Fitting a Minibinder to an Arginine-Rich Site on SdhE

A protein surface that mixes arginines, acids and exposed nonpolar groups poses an awkward problem: a partner must cover the greasy parts while accommodating charges of both signs. The FAD assembly factor SdhE from Hyphomicrobiales offered such a site, spread over helices and loops, to a minibinder of 65 residues. Every structure and binding effect described here was computed, and none was measured.

The target sequence was: MDMESDAHTVRLRRLKFRAWHRGIREMDLIFGRFADARLAELDEADLAAFEVLLDEQDKDVFSWYCGEVPLPPEHDTPFFAKLRAFPVHQM

The starting binder was: QESFEERIDMLEFLVDRGEMTLREFDYAKKWFERQIREGYIKGEEAERIARRLRSLRERVKRREQ

The binder's first helix lay against target V10, R13, R14 and F17. A loop led into its second helix, which reached target R18, the stretch from W20 to D28, and the region around D55. Each candidate was made from the parent sequence, meaning the best design up to that point, and was compared with it. All changes were in the binder.

The first candidate changed E to Q at position 19 and was predicted to bind better. Both side chains lay against target V10 and R14, and the backbone of this loop residue kept its hydrogen bond to R14. The contacts therefore did not explain the gain, although a neutral amide may be easier to shield from water beside a valine. Q19 entered the parent sequence.

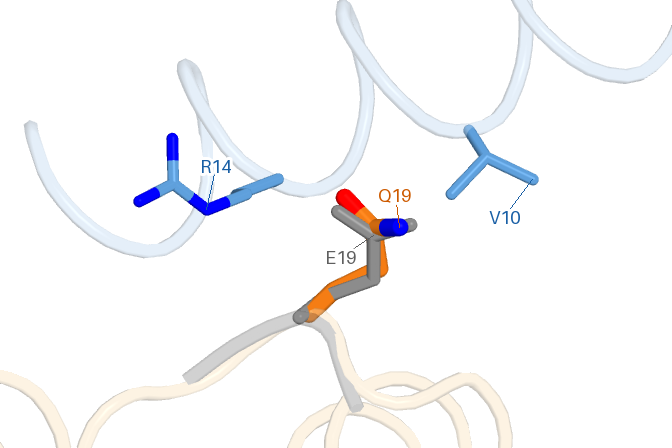
E to Q at binder position 19 beside target V10 and R14, with the old side chain gray, the new one orange and target residues blue. Here and below, any dashes link polar atoms that lie close in one sampled model; only those that persist from model to model count as bonds in the text.

Changing E to K at position 24, in the second helix, was expected to hurt severely. The glutamate had formed salt bridges with target R14 and R18 while sitting close to the like charge of target D55. Lysine reversed this arrangement, pairing with D55 but bringing positive charge to the arginines. That repulsion and the lost bridges probably outweighed the new pairing, so E24 stayed.

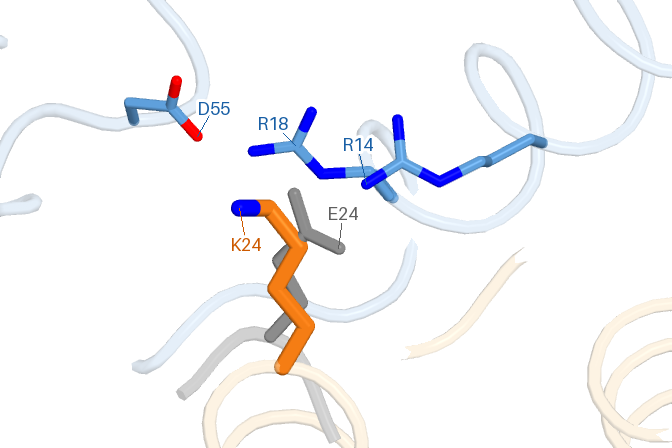
E to K at binder position 24, with target R14, R18 and D55.

The next candidate combined R to L at position 7 with W to Y at position 31, and was predicted to bind far worse. Binder R7 had hydrogen-bonded to target H21, while binder W31 had rested on that histidine and hydrogen-bonded to target D28 and the backbone of target W20. No reliable bound arrangement emerged for the candidate, and the damage could not be assigned to either change. Both were discarded.

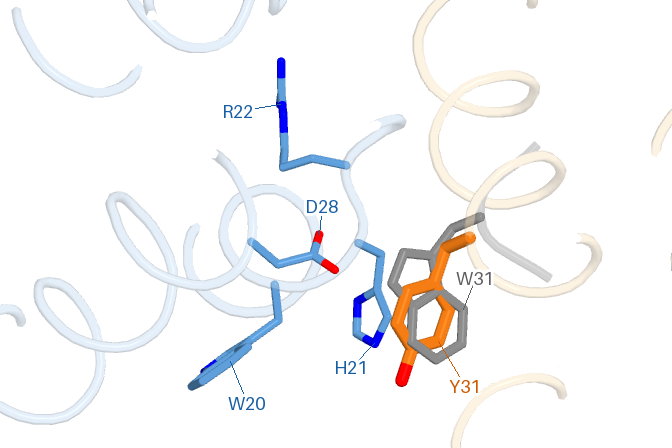
W to Y at binder position 31, with target W20, H21, R22 and D28.

On its own, R to T at position 7 was also expected to hurt greatly. Threonine made contact with target F17 and H21, but the hydrogen bond to H21 disappeared. The short side chain presumably lacked the reach to supply it from the first helix, and the arginine was retained.

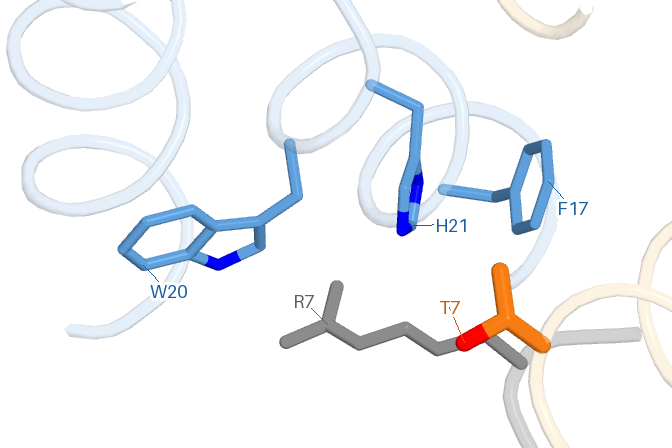
R to T at binder position 7, with target F17, W20 and H21.

With L to F at position 11, the candidate was predicted to bind much worse. Either residue lay against target F17. Elsewhere, binder M20 gained contact with F17, but binder Q19 left target V10 and binder R34 lost a hydrogen bond to the backbone of target R22. The larger ring may have shifted the binder's seating. L11 remained.

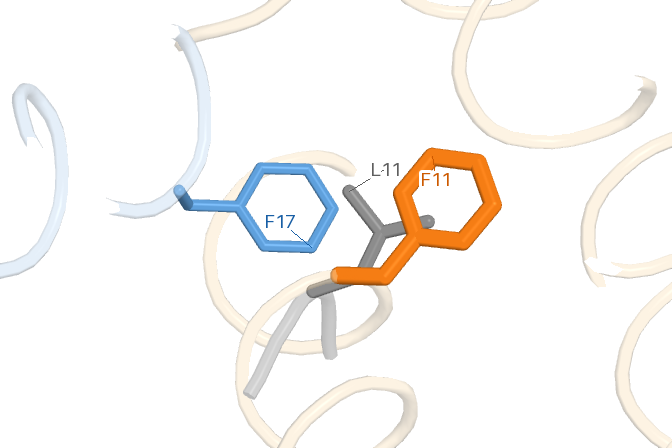
L to F at binder position 11, with target F17.

A change of F to M at position 13 was expected to hurt. The phenylalanine in the first helix had covered target V10, whereas methionine only grazed target R13. A broad, rigid ring seemed to suit this nonpolar spot better than a flexible chain, and the parent kept it.

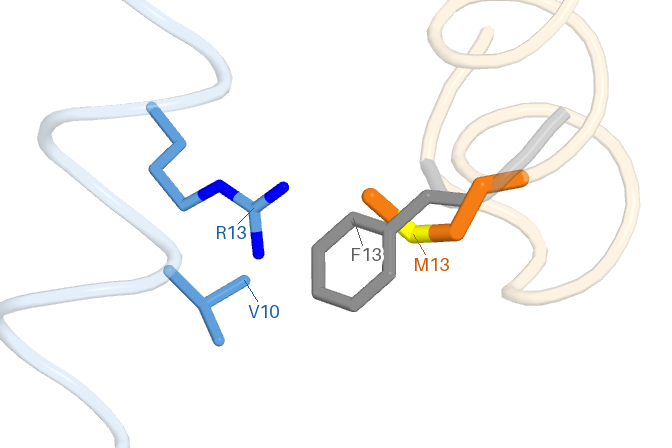
F to M at binder position 13, with target V10 and R13.

Changing R to E at position 34, in the second helix, gave a candidate predicted to bind worse. The arginine had formed a salt bridge with target D28 and a hydrogen bond to the backbone of target R22. Glutamate found no lasting partner, perhaps because D28 repelled it, and was not adopted.

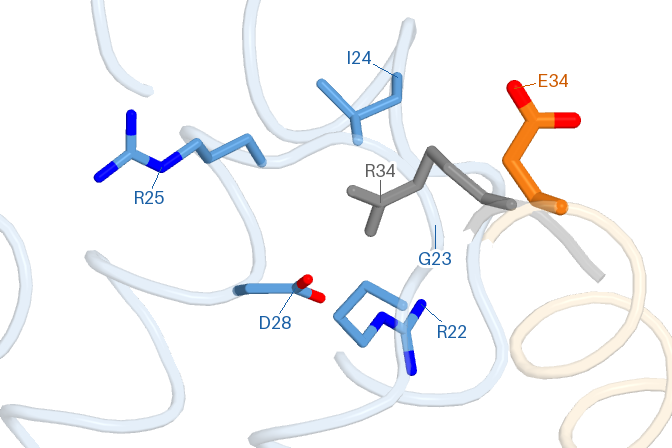
R to E at binder position 34, with target R22, G23, I24, R25 and D28.

R to N at position 34 was expected to make little difference. Asparagine gave up the same interactions and merely brushed target G23, while binder F13 gained contact with target R13. The salt bridge thus appeared dispensable, suggesting that glutamate had suffered mainly from its negative charge. With no gain predicted, R34 stayed.

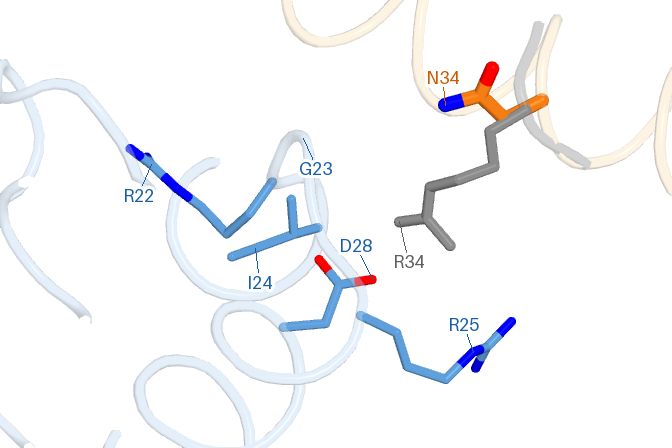
R to N at binder position 34, with target R22, G23, I24, R25 and D28.

The candidate with L to M at position 14 was predicted to bind far worse. Methionine touched target R14 and F17 just as leucine had. Binder F13 lost its hold on target V10, however, while the second helix picked up contacts with target R25 and E56. These shifts did not clearly account for so large a penalty, but leucine's branched shape may have helped seat the first helix. It was kept.

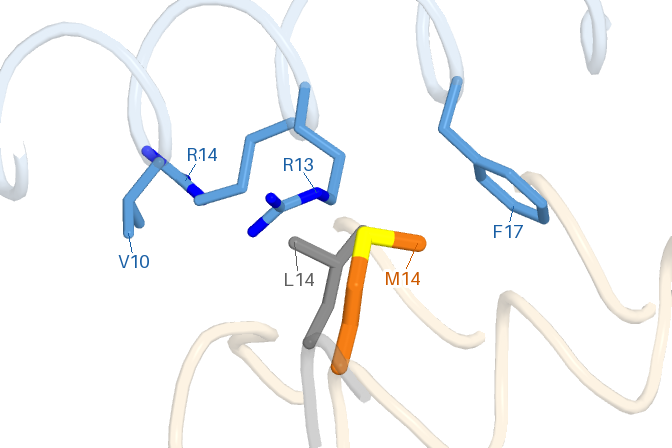
L to M at binder position 14, with target V10, R13, R14 and F17.

Together, Q to Y at position 19 and Y to V at position 27 left predicted binding about the same. Binder Y19 kept the contact with target V10 and the backbone hydrogen bond to target R14, but no longer lay against R14. In the second helix, V27 still touched target R22, without the tyrosine's contact with target G23 or its hydrogen bond to target D58. Either both changes mattered little or their effects cancelled. Neither was carried forward from this candidate.

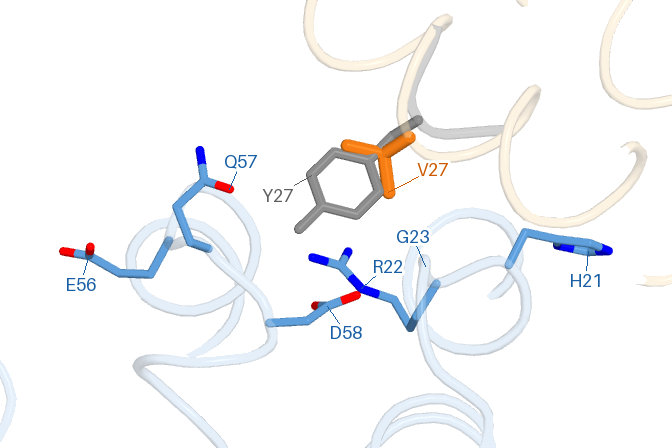
Y to V at binder position 27, with target H21, R22, G23, E56, Q57 and D58.

Changing M to E at position 10 was expected to help. Methionine had rested against target R13 and F17. Glutamate kept the contact with F17 and added a salt bridge to R13, which binder F13 now touched as well. The likely advantage was a side chain with a nonpolar stem to meet the ring and a charged tip to meet the arginine. E10 joined Q19 in the parent sequence.

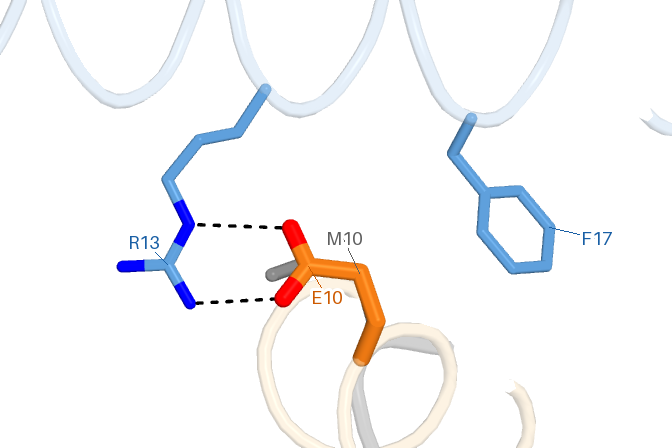
M to E at binder position 10, with target R13 and F17.

From this parent, E to Y at position 10 was predicted to bind worse. Tyrosine lay on target R13 and F17 and hydrogen-bonded to the backbone of target R14, but the salt bridge was gone. Binder F13 also lost target V10 and R13, and binder L14 lost target F17. The ring apparently displaced its neighbors, and new contacts along the second helix did not compensate. E10 stayed.

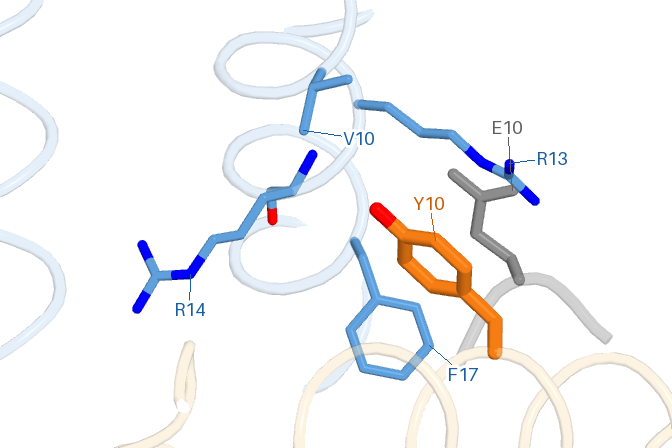
E to Y at binder position 10, with target V10, R13, R14 and F17.

A change of W to R at position 31 was expected to hurt badly. Arginine still touched target H21 and replaced the hydrogen bond to target D28 with a salt bridge, and binder F32 also reached H21. Nothing in those contacts explained the loss. The broad, rigid indole probably filled the space in a way that a flexible charged chain could not, and W31 was retained.

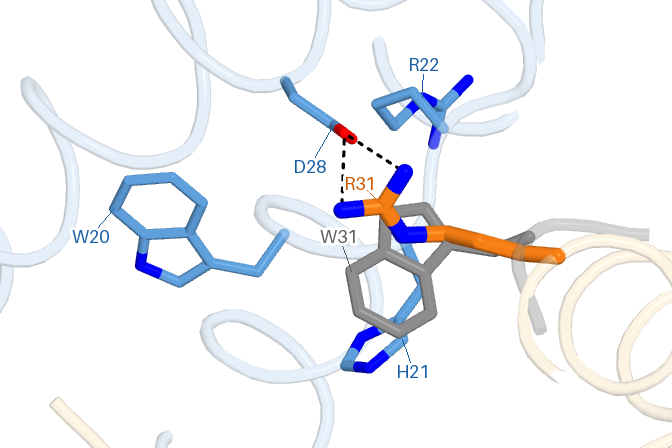
W to R at binder position 31, with target W20, H21, R22 and D28.

The candidate pairing E to N at position 10 with Y to F at position 27 was predicted to bind worse. Binder N10 still touched target F17 but offered target R13 a hydrogen bond in place of a salt bridge. Binder F27 stayed against target R22 and lacked the hydroxyl that had bonded to target D58. The weaker pairing with R13 was a plausible cause, though the changes were not separated. Both were dropped.

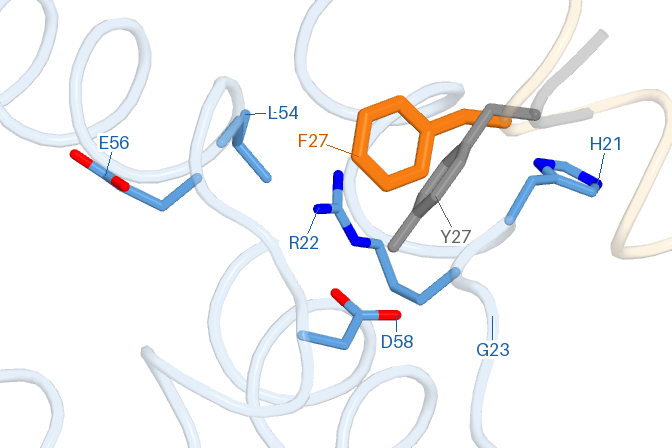
Y to F at binder position 27, with target H21, R22, G23, L54, E56 and D58.

E to F at position 10 was likewise expected to hurt. The ring spread over target R13, R14 and F17 without any charge to offer. Meanwhile binder F13 lost target R13, binder L14 lost target F17, and binder Q19 lost target V10. As with tyrosine, an aromatic group here seemed to gain contact at its neighbors' expense, and the parent kept E10.

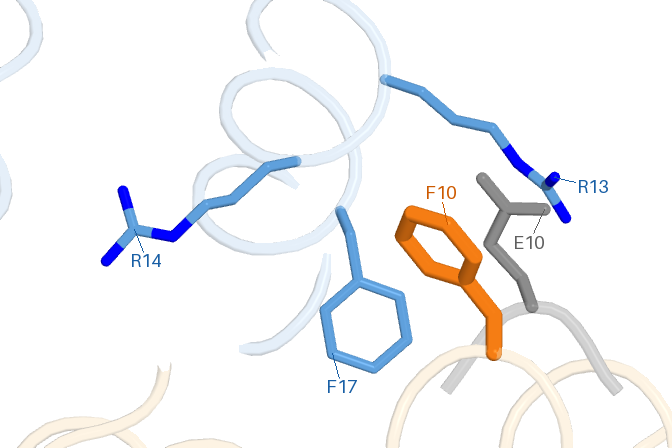
E to F at binder position 10, with target R13, R14 and F17.

Combining E to Q at position 24 with Y to V at position 27 gave a candidate predicted to bind better. Binder Q24 traded the salt bridges for hydrogen bonds to target R14 and D55, and lay against target R18. An amide can both accept and donate hydrogen bonds, so it may have suited these oppositely charged neighbors while removing the repulsion from D55. Binder V27 kept contact with target R22 but gave up the bond to target D58. Binder M20 also reached target R18, and binder R34 reached target I24. The gain belonged to the pair, since neither change was tested alone, and both entered the parent sequence.

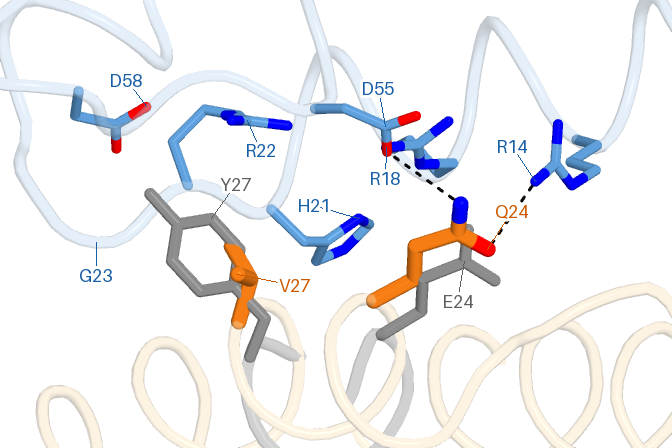
E to Q at binder position 24 and Y to V at position 27, with target R14, R18, H21, R22, G23, D55 and D58.

The candidate with E to F at position 10 and F to N at position 13 was predicted to bind far worse. These changes removed both the acid paired with target R13 and the ring that covered target V10 and R13. No dependable complex was obtained, so the new contacts were unknown. F10 had already been unfavorable in an earlier parent, and a small polar residue at position 13 may have compounded the problem. Neither was kept.

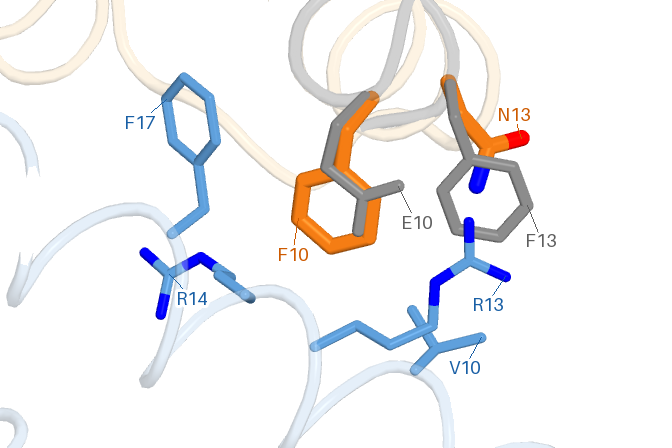
E to F at binder position 10 and F to N at position 13, laid onto the parent's pose, with target V10, R13, R14 and F17.

Changing Q to I at position 19 was expected neither to help nor to hurt appreciably. Isoleucine lost contact with target V10 but stayed against target R14 and kept the backbone hydrogen bond to it. That bond had survived with every residue tried here, which may explain the tolerance for different neutral side chains. Q19 remained.

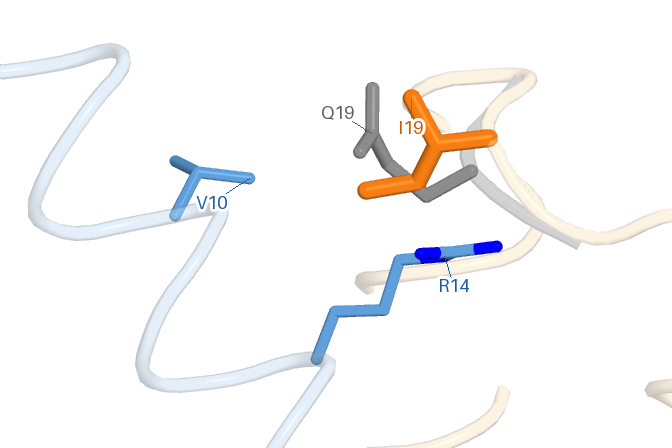
Q to I at binder position 19, with target V10 and R14.

The best design overall carried M to E at position 10, E to Q at positions 19 and 24, and Y to V at position 27. It was predicted to bind far better than the starting binder, with a confidently modelled interface.

Its sequence was: QESFEERIDELEFLVDRGQMTLRQFDVAKKWFERQIREGYIKGEEAERIARRLRSLRERVKRREQ

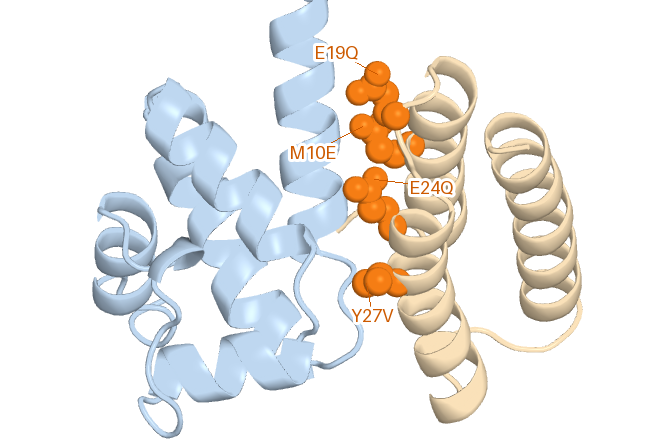
The whole final complex, with the target pale blue, the binder pale orange and the side chains that differ from the start as orange spheres.

For this target, the predictions favored a closely fitted nonpolar face on the binder's first helix: L11 and L14 against target F17, and F13 over target V10 and R13. A ring at position 11 or methionine at 13 or 14 was unfavorable, despite preserving nonpolar character. Around target H21, they favored the long hydrogen-bond donor R7 and the large ring of W31, which also bonded to target D28. Threonine at position 7 and arginine at 31 were poor substitutes.

The preferred charge depended on the local neighbors. Binder position 10, facing target R13, did best with glutamate and worse with aromatic rings. Position 24, between target R14, R18 and D55, did best with neutral glutamine, accompanied by a small valine at 27, and fared very poorly with lysine. Position 19 accepted several neutral residues as its backbone held target R14, and position 34 accepted arginine or asparagine. At both of these more tolerant positions, the predictions favored avoiding glutamate.